Single and grouped edits to a nanobody against a Flavobacteriaceae signal transducing protein

The target is a putative signal transducing protein from Flavobacteriaceae, possibly one domain of it.

Target, numbered from 1 along the chain shown: MEEYIRVYTGSGILINRLASLLKENDSRFIIKDEKESARLAGFGTTGDSVELHILNTDLEGAKNIIENFTKEIGK

Starting nanobody, numbered the same way: QVQLQESGGGLVQAGGSLRLSCVASGRPVSDFINVWFRQAPGKERKFVAAIQDDDTEYAESVKGRFTISRDNAKNTVHLQMNSLKPEDTAVYYCHSFSVDDGSSYWGKGTQVTVSS

Predicted starting complex, target first:
Amino acid sequence: MEEYIRVYTGSGILINRLASLLKENDSRFIIKDEKESARLAGFGTTGDSVELHILNTDLEGAKNIIENFTKEIGK
Amino acid sequence: QVQLQESGGGLVQAGGSLRLSCVASGRPVSDFINVWFRQAPGKERKFVAAIQDDDTEYAESVKGRFTISRDNAKNTVHLQMNSLKPEDTAVYYCHSFSVDDGSSYWGKGTQVTVSS
């Protein structure tokens, strides 16, 4: 069945870059910032903890986008 | 209806500095995430720097040498490039995007050439 799978973890700016590319391709995704809830509760986590999850049935159609994104950011 | 126009590129010796500008028309630059990319001949386009509100992000290869900033009054995004190296030679592109409305705009690019 359909499920969202994590394909990138990073900063909010870089997450937003990937989100923009996926949105242009009509790929379905969600953004999870689990560490934001922990930070607001005073646990002191910050930085590269934002996650982007793509719907698994969209992954094949988006794999070149994700791969090119990874190359453009130097990873 | 947004147009982005880069300026400030040119030929500079290694160790020198350049300041790139990207002037936007149509909408405030503060509506967007603003990014600089660069592309060397025969290579893939690479992320250089981005700014969103008070947050900035840099490629590891430019950290400490390049600074992105915005001048909202002039609707302009800047890239200050110091301690330039021959490997910084590329066409530099200004890019603006908004996740909220899906808009995405690119400038035509400005050439930066760093000679040894």
């Amino acid at each position: 069945m359909e499920e969202y799978i994590r394909v990138y973890t990073g900063s909010g700016i870089l997450i937003n870059r990937l989100a923009s590319l996926l949105k242009e391709n009509d790929s379905r995704f969600i953004i999870k910032d689990e560490k934001e809830s922990a930070r607001l509760a005073g646990f002191g986590t910050t930085g590269d903890s934002v996650e982007l999850h793509i719907l698994n049935t969209d992954l094949e159609g988006a794999k070149n986008i994700i791969e090119n994104f990874t190359k453009e950011i130097g990873k | 209806q947004v147009q982005l126009q880069e300026s400030g590129g040119g030929l500079v010796q290694a160790g020198g500095s350049l300041r790139l500008s990207c002037v936007a028309s149509g909408r405030p630059v503060s509506d967007f995430i603003n990014v600089w990319f660069r592309q060397a001949p025969g290579k893939e386009r690479k992320f250089v720097a981005a700014i969103q509100d008070d947050d900035t992000e840099y490629a590891e290869s430019v950290k400490g040498r390049f600074t992105i900033s915005r001048d909202n009054a002039k609707n302009t995004v800047h890239l200050q490039m110091n301690s330039l190296k021959p490997e910084d030679t590329a066409v530099y592109y200004c890019h603006s995007f908004s996740v909220d409305d899906g808009s995405s705009y690119w400038g035509k690019g400005t050439q930066v050439t760093v000679s040894s």

Every structure and outcome below was computed by a structural model, not measured, so treat the effects as likely but unverified.

1. The first design carried I33T, in CDR1. With this edit the binder was predicted to bind the target far more readily. I33 had packed against the target's N16; T33 made only light contact with the target's I13. Elsewhere, the binder's V99 picked up packing on A19 and S20. A greasy isoleucine was probably a poor partner for polar N16, and the smaller, more polar threonine may suit the spot better. I33T was carried forward into the working design.

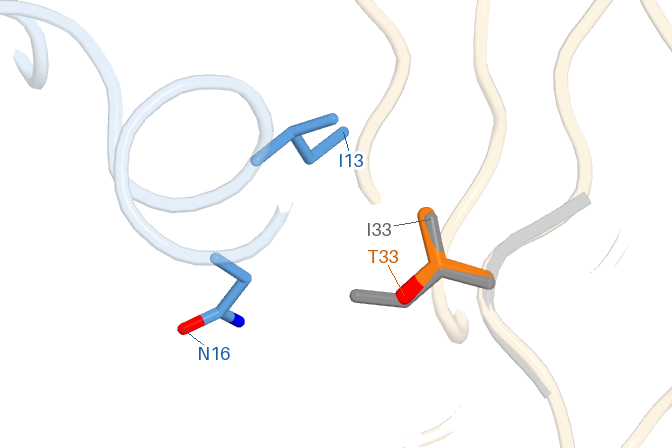
Close-up of I33T, with the old side chain in gray, the new one orange, and target residues I13 and N16 in blue. Each close-up shows one of several predicted models, with close polar atoms joined by dashes; only those that persist from model to model count as bonds in the text.

2. Next came F97L, in CDR3. Binding with F97L was predicted to worsen by a large margin. F97 had packed on the target's N16, R17 and S20, and with leucine there the model could not settle on a reliable placement at all. Leucine is smaller and has no aromatic ring, so it probably could not replace what phenylalanine did. The working design kept F97.

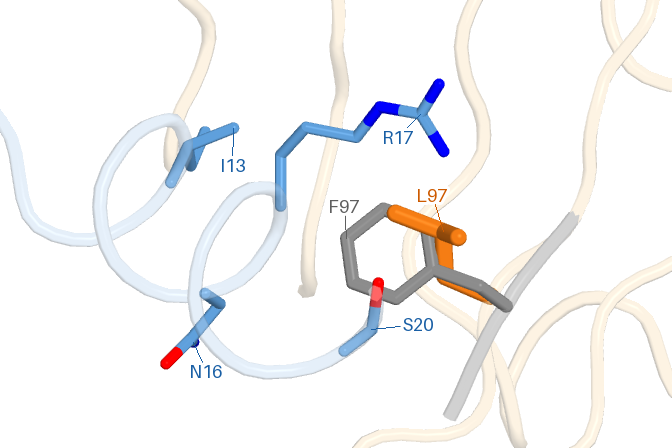
Close-up of F97L, laid onto the earlier design's pose, with target residues I13, N16, R17 and S20.

3. This design combined I51M + T56W + E57H in CDR2 with H95E in CDR3. Once they were introduced, the nanobody became a weaker binder by prediction. M51 and W56 touched I13 as lightly as their predecessors had. E57 had hydrogen-bonded to S11 and packed on I13 and L14, with the like charge of D48 nearby; H57 kept L14, packed on S11 and lost I13. At position 95, a hydrogen bond to R17 became a salt bridge. The binder's K46 also lost its packing on E72, and V99 lost A19. The four edits can't be separated, and none was kept.

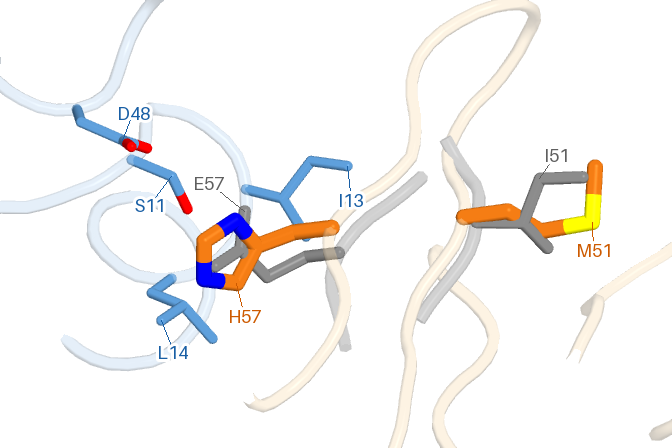
Close-up of E57H and I51M, with target residues S11, I13, L14 and D48.

4. The edits here were F32L in CDR1, A50G + D55E in CDR2 and G102R in CDR3. Carrying all four, the binder was predicted to bind the target more readily. D55 had packed on I13, while E55 formed a salt bridge with K35. G102 had only grazed K23; R102 packed on K23, hydrogen-bonded to its backbone and formed a salt bridge with D26. Position 32 had no steady contact before or after, and position 50 touched I13 lightly both times. There were losses too: the binder's E44 gave up its salt bridge with K71, and E57 now packed on S11 instead of hydrogen-bonding to it. The new charge pairs may have helped, but no single edit can take the credit. All four joined the working design.

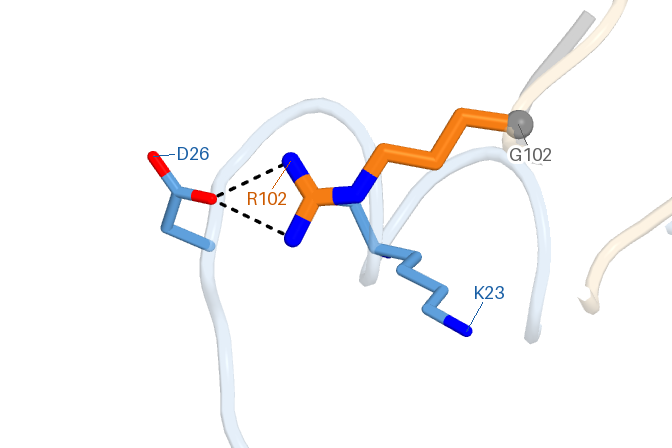
Close-up of G102R, with target residues K23 and D26.

5. V99E changed the middle of CDR3. Binding with V99E was predicted to worsen greatly. V99 had packed on N16, A19 and S20, and its backbone had hydrogen-bonded to K23. E99 kept A19 and S20 and gained a salt bridge with K23, but lost N16 and that backbone bond. D100's backbone bond to K23 went as well, as did K46's packing on E72. A charged side chain probably suits this place less than a small greasy one, even with a lysine in reach. V99 stayed.

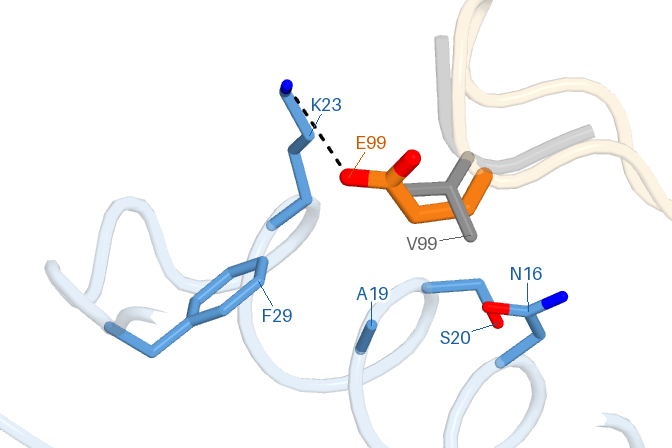
Close-up of V99E, with target residues N16, A19, S20, K23 and F29.

6. This design joined G50N + I51R + E57D in CDR2 to S104G in CDR3. Once these were in, the nanobody became a far weaker binder in the model's estimate. G50 and I51 had brushed I13, S104 had brushed E24, and E57 had packed on S11, I13 and L14 close to D48. The new design had no placement reliable enough to read contacts from, so the cause can't be pinned to any one edit. The working design was unchanged.

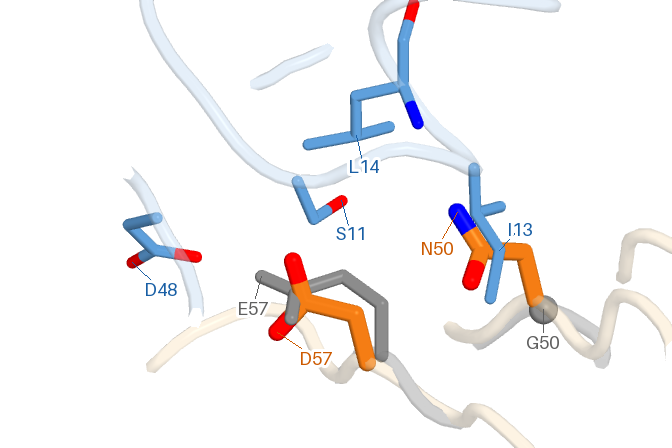
Close-up of E57D and G50N, laid onto the earlier design's pose, with target residues S11, I13, L14 and D48.

7. V99F put a large aromatic side chain at position 99. With it, the binder was predicted to bind the target far less readily. F99 kept the backbone hydrogen bond to K23 and the packing on A19 and S20, and it added K23 and F29, losing only N16. The contact list alone doesn't explain so large a drop; phenylalanine may simply be too big here. V99 was retained.

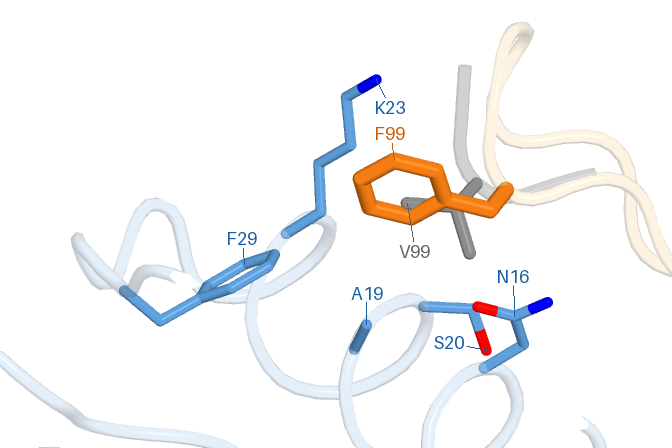
Close-up of V99F, with target residues N16, A19, S20, K23 and F29.

8. Here T56A in CDR2 was combined with F97Y + V99T + S104T in CDR3. Binding with this set was predicted to worsen severely. Y97 hydrogen-bonded to the backbone of I13 and still packed on N16 and R17, but lost S20. T99 kept all of V99's contacts and added packing on K23. A56 touched I13 as lightly as T56 had, and T104 lost the slight contact with E24. Around them, T33 gained packing on I13, while E57 lost S11 and D100 lost its backbone bond to K23. This group can't show which edit did the harm. None was carried forward.

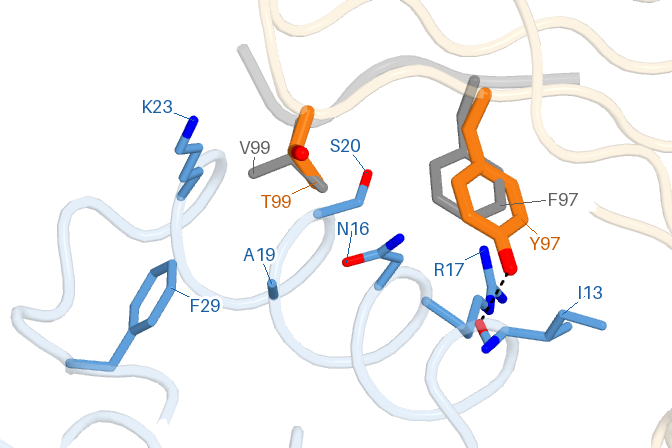
Close-up of V99T and F97Y, with target residues I13, N16, R17, A19, S20, K23 and F29.

9. The next set was G50A + Q52E + D53G in CDR2 and R102G in CDR3. Once it was introduced, the nanobody became a much weaker binder, as predicted by the model. E52 repeated Q52's contacts, packing on I13 and hydrogen-bonding to N16. A50 still brushed I13, and position 53 had no steady contact either way. G102, with no side chain to reach out, lost everything R102 had made with K23 and D26. The salt bridge from E55 to K35 also disappeared. Those lost charge pairs may have mattered, but the edits came together. The working design stood.

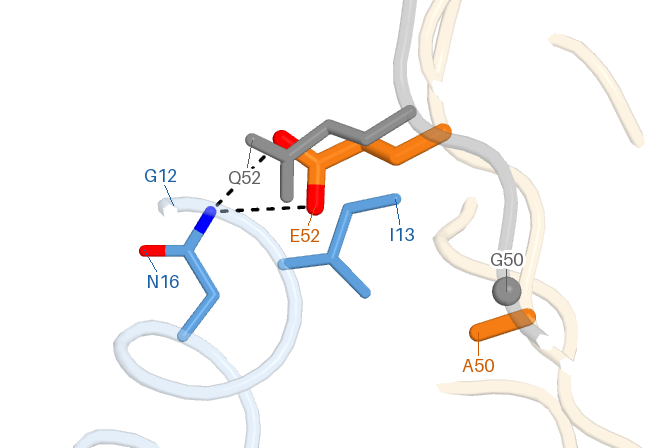
Close-up of Q52E and G50A, with target residues G12, I13 and N16.

10. G50L + I51V in CDR2 came with F97Y + S104L in CDR3. With these four, the binder was predicted to bind the target far less readily. In the working design, G50 and I51 lightly touched I13, F97 packed on N16, R17 and S20, and S104 lightly touched E24. No trustworthy placement came out for the new version, so its contacts can't be compared and the blame can't be divided. Nothing was kept.

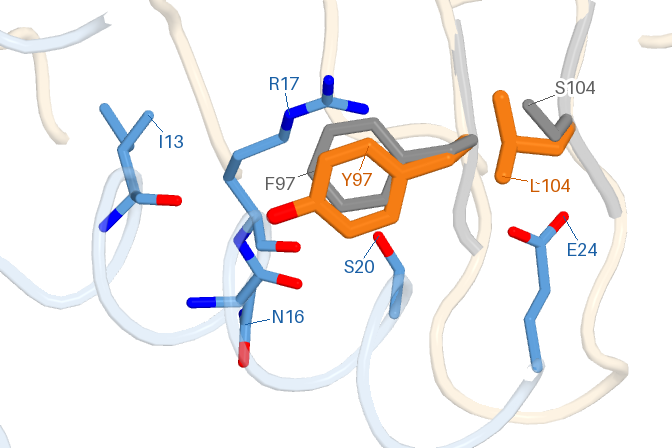
Close-up of F97Y and S104L, laid onto the earlier design's pose, with target residues I13, N16, R17, S20 and E24.

11. This design had T56S in CDR2 and F97Y + V99A + S104W in CDR3. Binding with these edits was predicted to worsen by a wide margin. They altered two well-packed positions, 97 and 99, and two that made only slight contact, 56 with I13 and 104 with E24. Again the model gave no dependable placement, so the separate effects remain unknown. The working design was left alone.

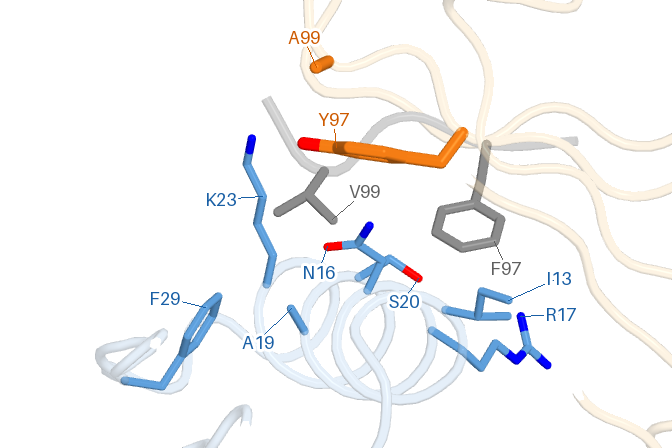
Close-up of F97Y and V99A, with target residues I13, N16, R17, A19, S20, K23 and F29.

12. T33A in CDR1 was joined by G50L + I51L + E57R in CDR2. Once they were made, the nanobody became a far weaker binder by prediction. T33 had lightly touched I13 and N16, and G50 and I51 had touched I13. E57 had packed on S11, I13 and L14 despite sitting near D48, which has the same charge. Arginine would reverse that charge, but the model found no reliable placement to show whether it paired with D48. No edit was adopted.

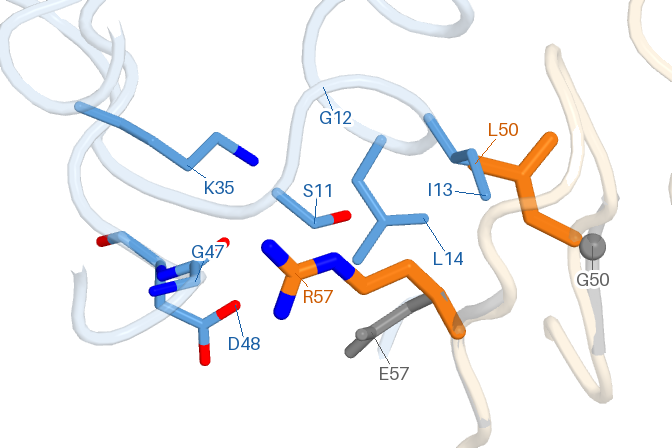
Close-up of E57R and G50L, laid onto the earlier design's pose, with target residues S11, G12, I13, L14, K35, G47 and D48.

13. F97Y was then tried alone. With it, the binder was predicted to bind the target far less readily. Y97 gained a hydrogen bond to the backbone of I13 and kept N16 and R17, but lost S20, and D100's backbone bond to K23 was lost too. Tyrosine is phenylalanine with an added polar hydroxyl, so that group is probably unwelcome here. F97 stayed in place.

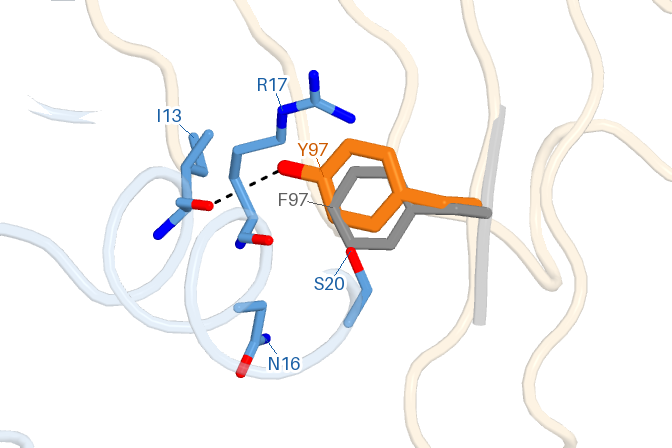
Close-up of F97Y, with target residues I13, N16, R17 and S20.

14. T56R, in CDR2, was another single edit. Binding with T56R was predicted to hold about level. Both T56 and R56 made only slight contact with I13, which probably explains why even a long, charged side chain changed so little. The working design kept T56.

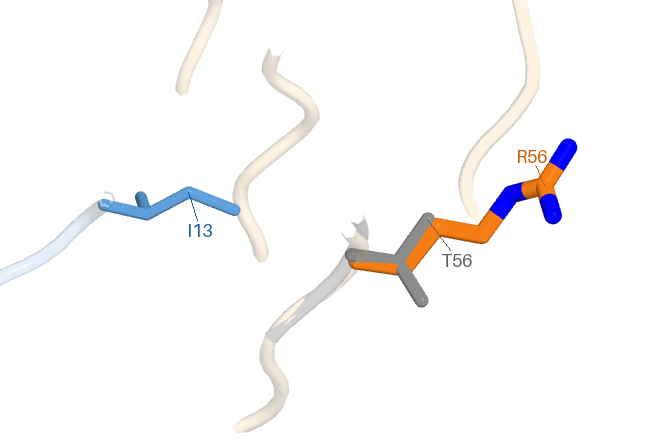
Close-up of T56R, with target residue I13.

15. E57L in CDR2 was combined with D100Y + R102K + S104N in CDR3. Once these were present, the nanobody became a weaker binder, the model predicted. L57 kept the packing on S11, I13 and L14 and removed the like charge near D48. N104 gained a hydrogen bond to E24. Against that, Y100 lost the backbone bond to K23, and K102 kept only its packing on K23, losing the hydrogen bond and the salt bridge with D26. Those losses may outweigh the gains, though the edits weren't isolated. None was retained.

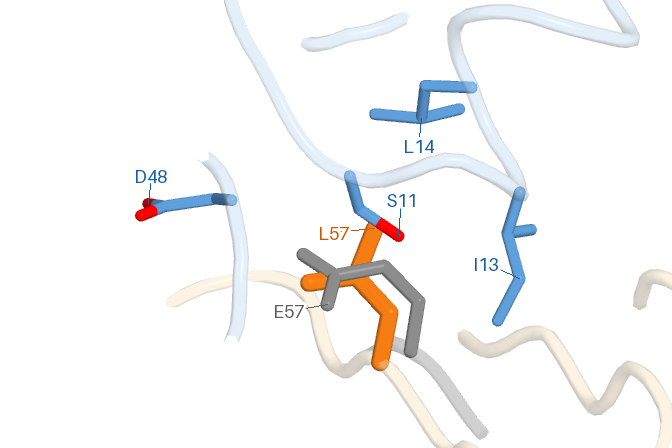
Close-up of E57L, with target residues S11, I13, L14 and D48.

16. The edits were L32F in CDR1, Q52E in CDR2 and S98K + R102G in CDR3. With all four, the binder was predicted to bind the target about as before. Positions 32 and 98 had no steady contact either way, and E52 again matched Q52. G102 merely grazed K23, so R102's bonds were gone without a clear overall penalty. Either they contribute little or another edit made up for them. The working design didn't change.

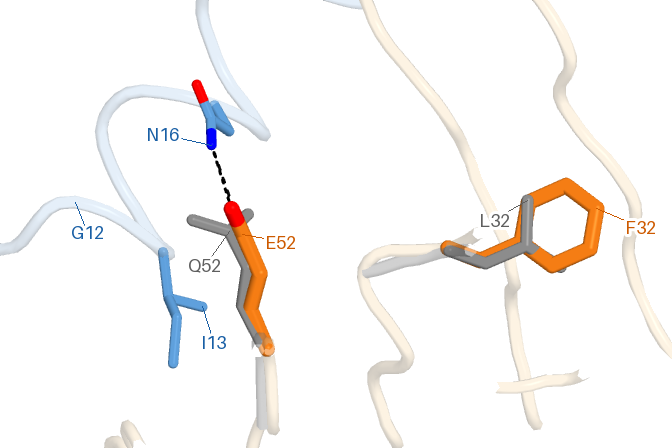
Close-up of Q52E and L32F, with target residues G12, I13 and N16.

17. T56Y placed an aromatic side chain at position 56. Binding with T56Y was predicted to stay about the same. Y56 touched I13 only slightly, just as T56 had, so the added size probably found little to work with. T56 was kept.

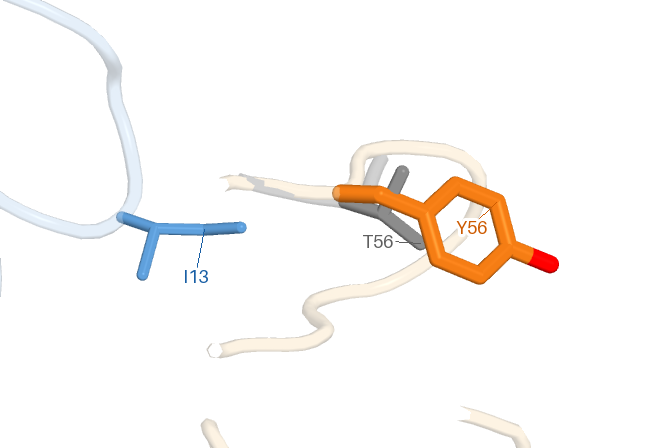
Close-up of T56Y, with target residue I13.

The best design overall was the one reached with the fourth set of edits: I33T + F32L + A50G + D55E + G102R relative to the start. It was predicted to bind far better than the starting nanobody.

Final nanobody: QVQLQESGGGLVQAGGSLRLSCVASGRPVSDLTNVWFRQAPGKERKFVAGIQDDETEYAESVKGRFTISRDNAKNTVHLQMNSLKPEDTAVYYCHSFSVDDRSSYWGKGTQVTVSS

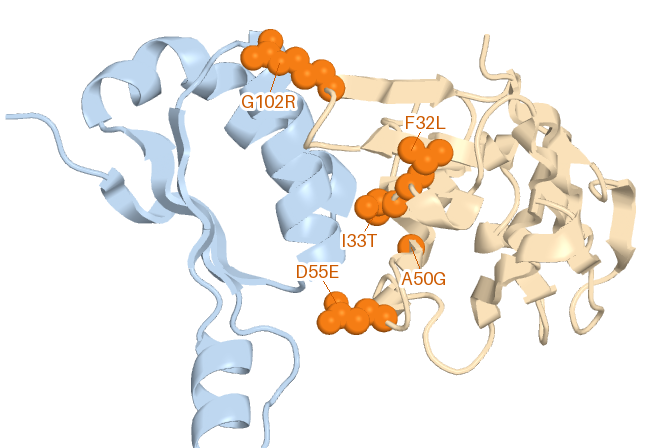
The whole final complex, with the target pale blue, the binder pale orange, and the side chains that differ from the start as orange spheres.

What does this target want from a binder? The predictions favor a CDR3 that fits closely against the target's N16, R17, S20 and K23. Position 97 should stay phenylalanine: leucine and tyrosine each did much worse alone. Position 99 favors valine, small and greasy; glutamate and phenylalanine both failed there in the model, while threonine and alanine were tried only alongside F97Y, which was harmful by itself. At position 33, threonine was strongly favored over isoleucine.

Charge pairs at the edge are less certain. E55 with K35 and R102 with D26 arrived in an improved group, but losing R102 went with a large drop in one group and no clear change in another. Position 57 is also open, since it was changed only in groups that did worse. Position 56 seems free to vary, at least to arginine or tyrosine. The framework residues F37, R45, K46 and F47 contact the target's R17, K71 and E72 and the greasy L14 and I73; they were never edited, so keeping them is the cautious choice. Above all, the predictions advise against adding charge, bulk or polarity to the packed center of CDR3, even when it brings a new contact.